# Side-chain swaps in a nanobody against UPF0102 protein A2X37_01350

The target was the bacterial UPF0102 protein A2X37_01350, or possibly one domain of it. The site spanned a helix, nearby strands and their adjoining loops.

Target sequence: MTRIATGKKAEDMAAEYLQAKGMIVIERNFRAKTGEIDLIARDADEIVFVEVRARASSGYGGAAASVDASKRRKVVRAASVWLAARGWDGPCRFDVVAVQGGRLEHIPGAFEADSR

Starting nanobody (VHH) sequence: QVQLQESGGGLVAAGGSLRLSCAASGNISGINAVGWYRQAPGKERELVASILSDGKTNYADSVKGRFTISRDNAKNTVYLAMASLKPEDTAVYYCAAIKLKGDDDNPNAADFLSYWGQGTQVTVSS

This is the structural model for those sequences.
């Protein structure tokens, strides 16, 4: 039985939240062979790759859920493809936005490209 | 708890101009951002322009230089002045207001509330 995905609704809320914080969402659902990125945004002169996590209400983690190493690797690989394709040589970071009901938790710089 | 009413849409020839208005009423204290979004048939809703509570504005690349967002606090109204309109600007335009309430116990978390108007149609004929 496949769970009904809530990622699109959570992604919309994350995008609205980031934009209300003054960021510009420039691309959604970027896919590469080895991974995908939920949102790509600009925060001033920085490119921000955003992983959006939807949580069930019974999951009471107060901190942003850790993105496991396999998922981090996929996001980093997809980001590298995006950066190369756009010729971006400026700063970038990886953020997590966790969405549960009407509540968001935004962790800027939640992980780094070499995720050790 | 916040009501938004858009107006100013209509049919206009390419190269023309329109000004949309978004009048806010109800419990309007604490709004962090007001944005104009648009949705064309078969496409996802996209942010067009936003104005933050501190007055900072942001624009989608597709409208930068042609559209201007502004706010009249005395009238509780946000405007979108649209110039040099193109057929690809054809869409339903929505006003949205966002309230964020921070969490003293977790500074990375916020309660998020969004309020949306009913939309106003803009049609740009080629």
């Amino acid at each position: 039985m496949t769970r009904i995905a809530t990622g699109k609704k959570a992604e919309d809320m994350a995008a609205e939240y980031l934009q209300a914080k003054g960021m510009i969402v420039i691309e959604r659902n970027f896919r590469a062979k080895t991974g995908e990125i939920d949102l790509i945004a600009r925060d001033a002169d920085e490119i921000v790759f955003v992983e959006v996590r939807a949580r069930a209400s019974s999951g009471y983690g107060g901190a942003a859920a850790s993105v496991d190493a396999s998922k981090r690797r996929k996001v980093v690989r997809a980001a590298s493809v995006w950066l190369a394709a756009r010729g971006w040589d400026g700063p970038c970071r990886f953020d997590v936005v966790a969405v549960q009901g009407g509540r968001l938790e935004h962790i800027p710089g939640a992980f780094e490209a070499d995720s050790r | 708890q916040v009501q938004l009413q858009e107006s100013g849409g209509g049919l206009v020839a390419a190269g023309g101009s329109l000004r949309l208005s978004c009048a806010a009423s109800g419990n309007i204290s604490g709004i962090n951002a007001v944005g104009w979004y648009r949705q064309a048939p078969g496409k996802e809703r996209e942010l067009v322009a936003s104005i933050l509570s501190d007055g900072k504005t942001n624009y989608a690349d597709s409208v930068k230089g042609r559209f201007t967002i502004s706010r009249d606090n005395a009238k509780n109204t946000v405007y979108l002045a649209m110039a040099s309109l193109k057929p690809e600007d054809t869409a339903v335009y929505y006003c949205a207001a966002i309230k964020l309430k921070g969490d003293d116990d977790n500074p990375n978390a916020a309660d998020f509330l969004s309020y949306w108007g009913q939309g106003t149609q803009v049609t740009v004929s080629s």

The binder's framework and CDR loops met the target around helix residues M13 to K21, while CDR3 also ran along target G102 to I107. Numbering is sequential along each chain and follows no antibody scheme. All structures and binding effects, however plausible, were computed rather than measured.

## Y59L

Binder Y59, in CDR2, only grazed target I24. With Y59L made, the binder was predicted to grip about as tightly as the starting design, which was retained. Leucine found no steady contact, suggesting a peripheral position, and binder E44 lost its salt bridge to target K8.

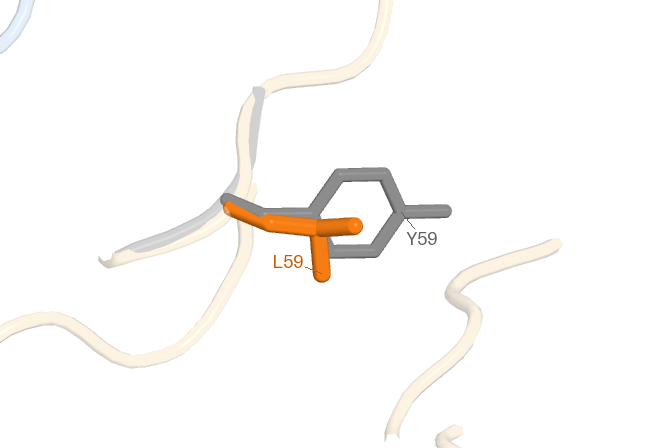
Y59L, with the old side chain gray and the new one orange; target residues, blue in other close-ups, are too distant to appear. These views use one predicted model apiece and draw its polar contacts as dashes; the discussion ignores those that don't recur across predictions.

## D111Y

Binder D111, in CDR3, formed a salt bridge with target R103. After D111Y, the modelled binder likely bound more loosely, and aspartate stayed. Tyrosine rested against R103, but neutral packing probably could not replace the charge pair. Binder R45 also came near the similarly charged target R3.

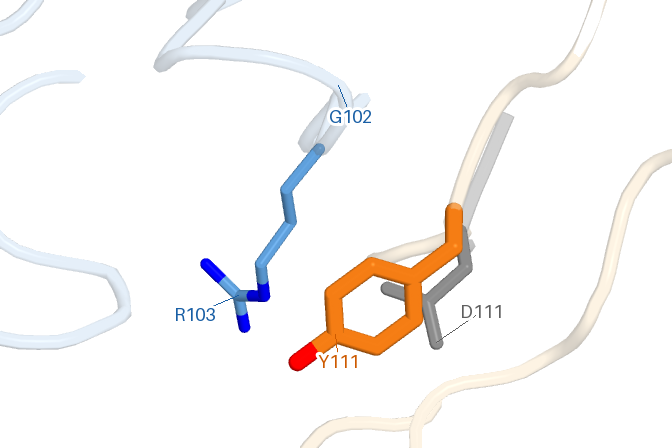
D111Y beside target G102 and R103.

## S50Y

Binder S50, in CDR2, lightly brushed target Q19. In the prediction, S50Y looked like a large step backward and was discarded. Tyrosine packed against target Q19, G22 and M23 and hydrogen-bonded to the G22 and M23 backbone, while binder L52 reached target A20. These gains did not explain the result, though the bulky ring may have crowded the site.

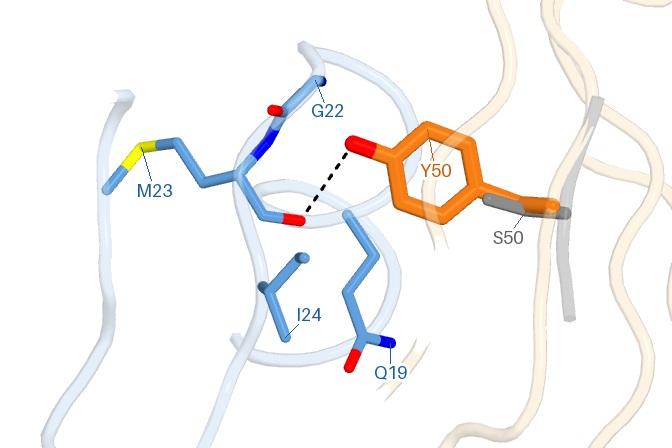
S50Y with target Q19, G22, M23 and I24.

## A109I

Binder A109, in CDR3, skimmed target R103, L104 and E105. Once A109I was made, the predicted grip roughly matched the starting design's, so alanine remained. Isoleucine leaned on target E105 while binder N106 lost its hydrogen bond to that residue, possibly an even trade.

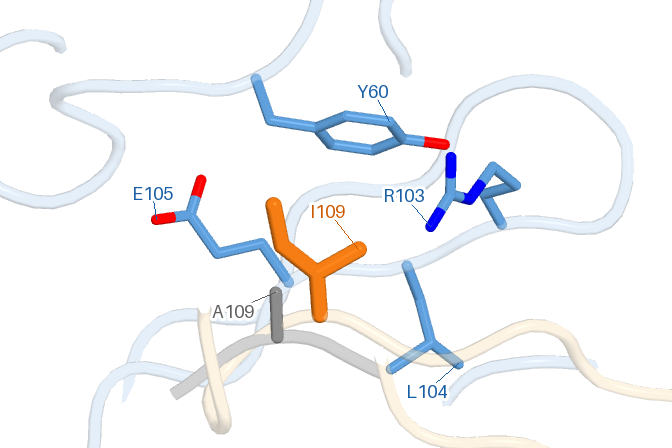
A109I with target Y60, R103, L104 and E105.

## A110Y

Binder A110, in CDR3, shared a backbone hydrogen bond with target L104. After A110Y, tighter binding was predicted, and this variant became the best design so far. Tyrosine kept the backbone bond, packed against target Y17 and hydrogen-bonded to target K21. Its long, hydroxyl-tipped ring probably let one residue engage both strand and helix. Elsewhere, binder L47, S50 and I98 gained packing against target I24, Q19 and E16, respectively, while binder F112 lost its packing against L104.

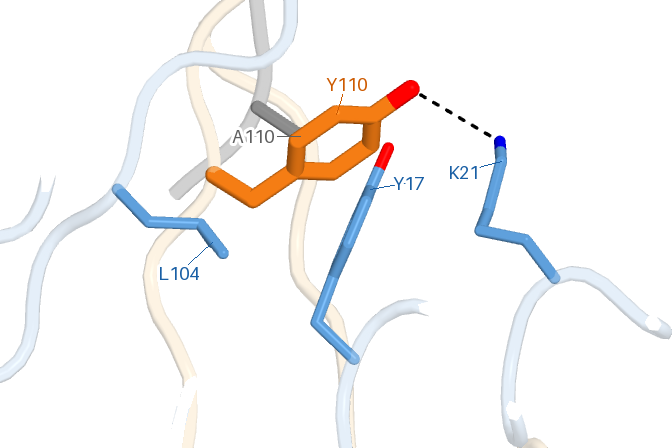
A110Y with target Y17, K21 and L104.

## F112H

Binder F112, in CDR3, lay against target M13, E16 and Y17, its backbone bonded to that of target G102. Computationally, F112H looked like a wash and was not adopted. Histidine preserved those contacts, reached target L104 and hydrogen-bonded to E16. The cost of burying a more polar ring may have offset the additions.

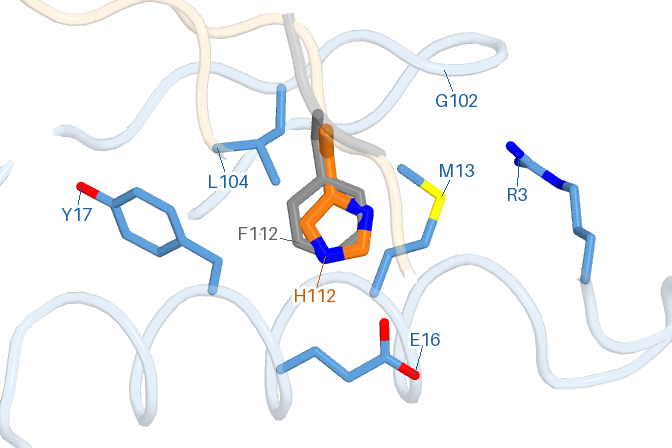
F112H among target M13, E16, Y17, G102 and L104.

## N58L

Binder N58, in CDR2, was by now hydrogen-bonded to the backbone of target G22. With N58L added, the binder was expected to grip more tightly than with A110Y alone, making A110Y/N58L the best design so far. Leucine exchanged that bond for packing against target Q19 and G22, a nonpolar fit perhaps worth more than a bond that water could also supply. Binder Y37 gained packing against target E16, while binder S50, L52 and I98 lost theirs against target Q19, G22 and E16, respectively.

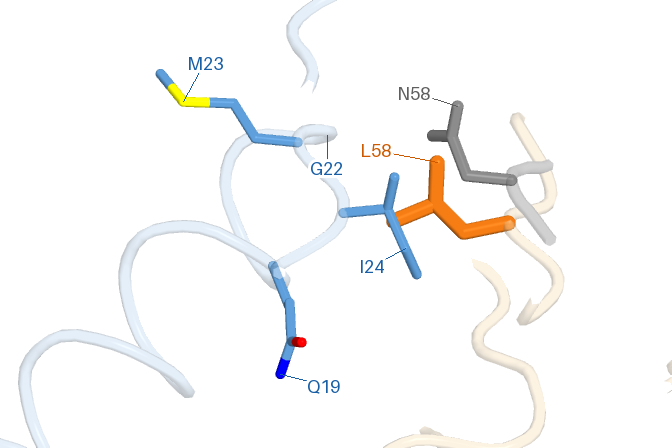
N58L with target Q19, G22, M23 and I24.

## Y110L

Binder Y110 linked target Y17 and K21 with the L104 backbone. After Y110L, the modelled binder likely held more loosely than A110Y/N58L, so tyrosine was kept. Leucine maintained the Y17 packing and backbone bond but could not hydrogen-bond to K21, suggesting that tyrosine's reach and hydroxyl mattered. The bond from binder N106 to target E105 also disappeared.

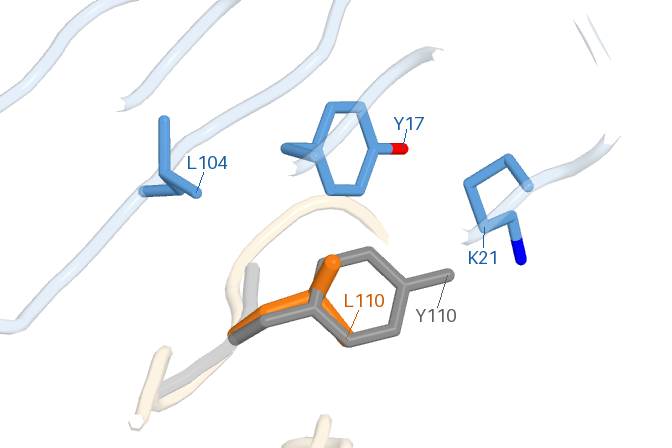
Y110L with target Y17, K21 and L104.

## A109W

This swap put tryptophan at binder A109, on the fringe of target R103 to E105. The variant looked neither better nor worse in the prediction and was set aside. The ring spread over target R55, R103, L104 and E105, but binder N106 again lost its bond to E105, perhaps cancelling the gain.

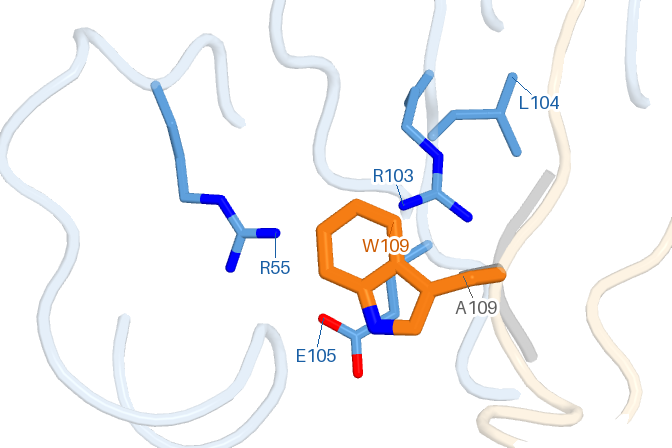
A109W with target R55, R103, L104 and E105.

## F112L

Binder F112 covered target M13, E16 and Y17 and bonded to the G102 backbone. Once F112L was made, the computed grip resembled that of the best design so far, and phenylalanine stayed. Leucine retained these contacts and added target L104, with some repacking at binder Y37, L58 and I98. Filling this space apparently required no aromatic ring.

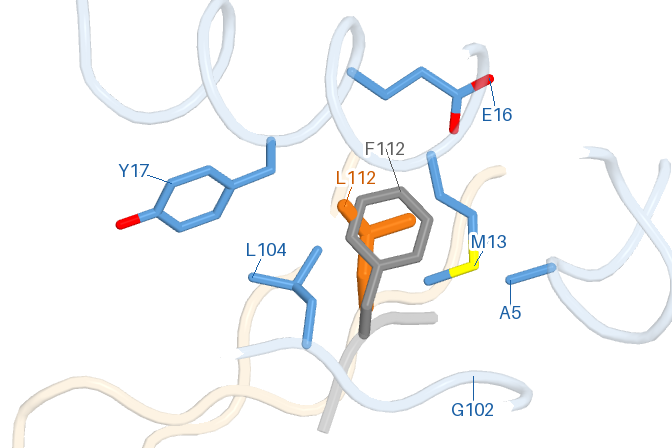
F112L among target M13, E16, Y17, G102 and L104.

## A109V

Valine replaced binder A109, which scarcely reached target R103 to E105. After A109V, binding was predicted to remain much as before, and the swap was dropped. Valine seemed to make the same trade as isoleucine, packing against target E105 at the expense of binder N106's hydrogen bond.

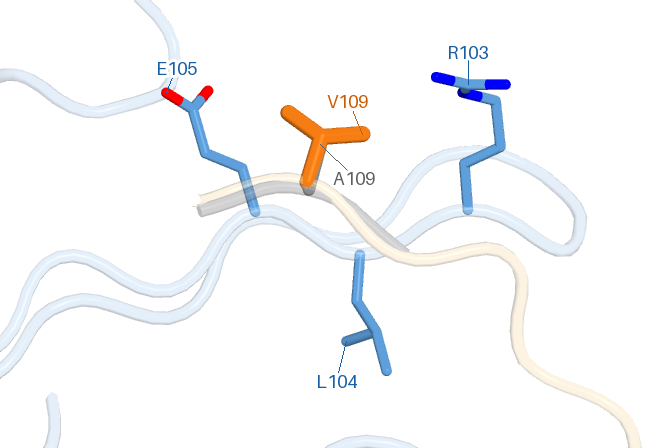
A109V with target R103, L104 and E105.

## S114E

Binder S114, in CDR3, made glancing contact with target R3, I4, K8 and E16. As modelled, S114E looked like a setback and was not kept. Despite the basic residues nearby, glutamate ended up close to the acidic E16, and binder W116 lost its packing there. Added bulk, compounded by charge repulsion, was a plausible cause.

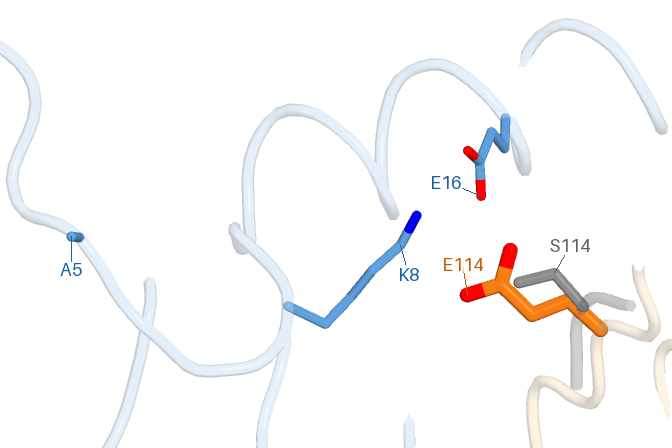
S114E with target A5, K8 and E16.

## N108Y

Binder N108, in CDR3, touched target I107 and paired its backbone with target H106. With N108Y in place, the expected grip was about that of the best design so far, which stood. Tyrosine kept the backbone bond and lay along target E105 through P108. The broader contact brought no clear benefit, perhaps because the backbone pairing mattered most.

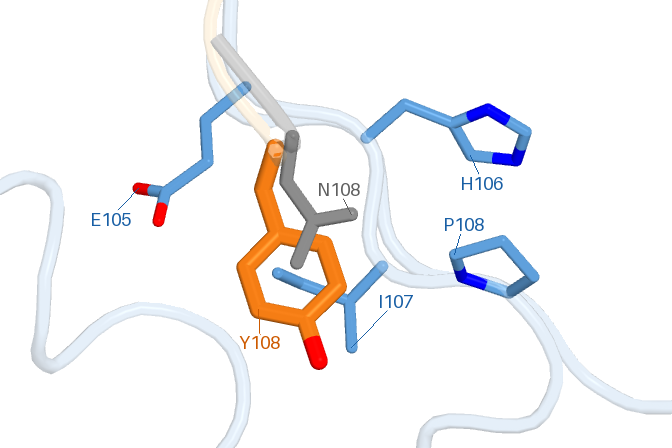
N108Y along target E105, H106, I107 and P108.

## S114T

Threonine added a methyl group to binder S114, at the margins of target R3, I4, K8 and E16. After S114T, looser binding was predicted, and serine remained. Threonine packed against E16 and hydrogen-bonded to it, but binder Y37 and F112 lost their packing there, and binder N106 lost its bond to target E105. New contacts from binder S50 to target Q19 and binder I98 to E16 apparently did not compensate. As with glutamate, a larger residue may have disturbed the arrangement around E16.

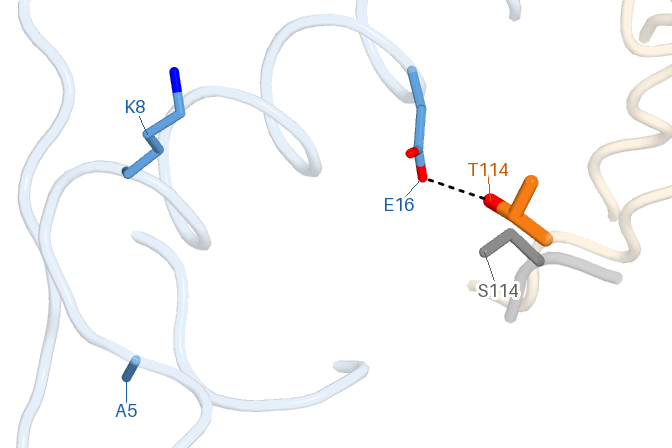
S114T with target A5, K8 and E16.

## L58F

Binder L58 sat against target Q19 and G22. In the prediction, L58F looked like a step backward, so leucine was retained. Phenylalanine kept only the G22 contact, and binder Y37 lost its packing against target E16. The flat ring probably fitted this surface less well than branched leucine.

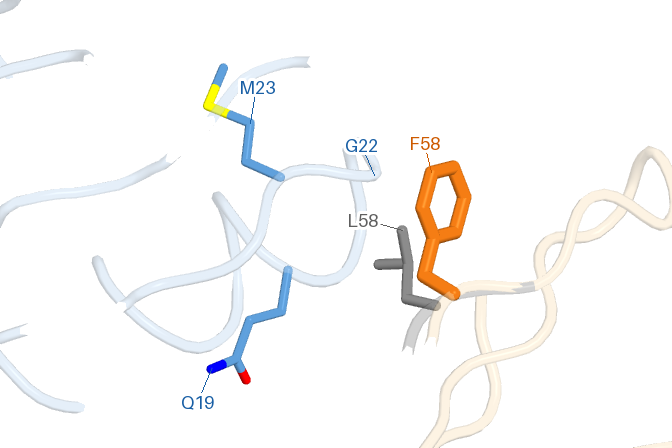
L58F with target Q19, G22 and M23.

## A109I on A110Y/N58L

Binder A109, still skimming target R103 to E105, was swapped for isoleucine in the newer background. Once A109I was made, the binder was predicted to grip about as tightly as the best design so far, which was unchanged. Packing against target E105 again replaced binder N106's hydrogen bond, suggesting the same balance as before.

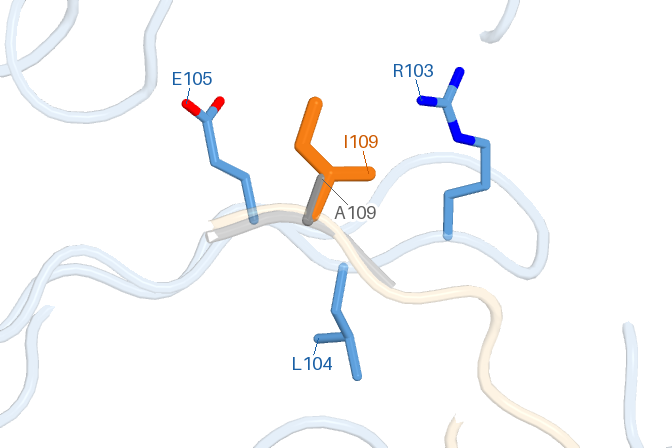
A109I with target R103, L104 and E105.

## Y59F

This swap removed the hydroxyl from binder Y59, which lay just within reach of target I24. After Y59F, the modelled binder likely bound as before, and tyrosine stayed. Phenylalanine remained marginal to I24, consistent with a peripheral role, although binder N108 gained packing against target H106.

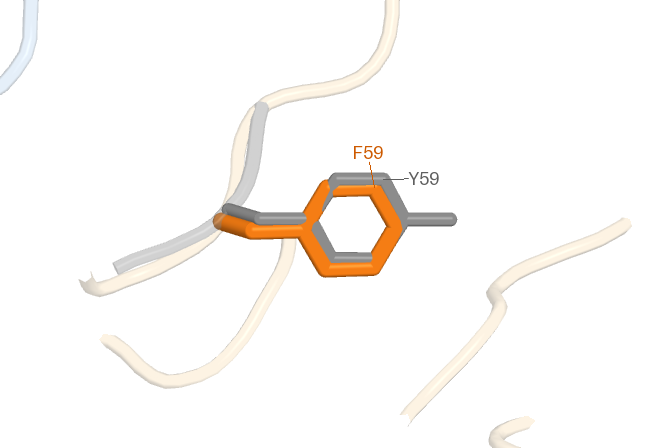
Y59F, with no target residue near enough to be drawn.

## A110Y/N58L and what the predictions favored

The best design overall carried A110Y/N58L and was predicted to bind far better than the start, with a confidently modelled interface.

Final sequence: QVQLQESGGGLVAAGGSLRLSCAASGNISGINAVGWYRQAPGKERELVASILSDGKTLYADSVKGRFTISRDNAKNTVYLAMASLKPEDTAVYYCAAIKLKGDDDNPNAYDFLSYWGQGTQVTVSS

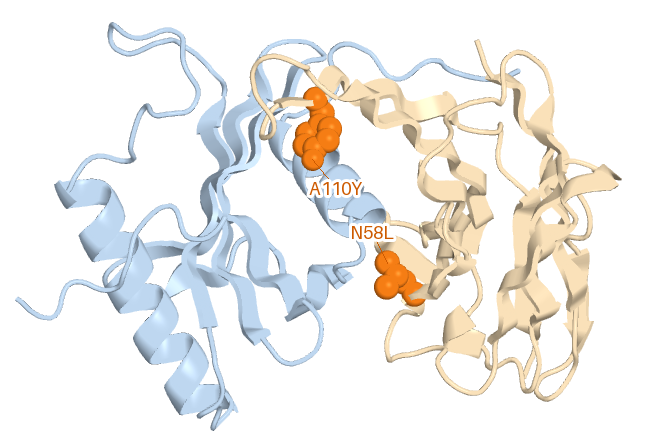
The final complex, with the target pale blue, the binder pale orange and the A110Y/N58L side chains as orange spheres.

The predictions favored a binder that held the target's strand and helix together. CDR3 positions 108, 110 and 112 made backbone bonds to target H106, L104 and G102, while binder A33, Y37, L47, I98, L100 and W116 covered the helix. Among the side chains tried, the preferences were tyrosine at 110 to reach target Y17 and K21, leucine at 58 to fit target Q19 and G22, and acidic aspartate at 111 opposite target R103. Position 112 accepted phenylalanine, histidine or leucine.

The swaps to avoid, according to the predictions, were bulky rings at binder positions 50 and 58, loss of the charge at 111 or the hydroxyl-bearing ring at 110, and enlargement of serine 114 beside target E16. Changes at 59 and extra bulk at 108 or 109 offered no clear gain: added contact alone was not enough to improve predicted binding.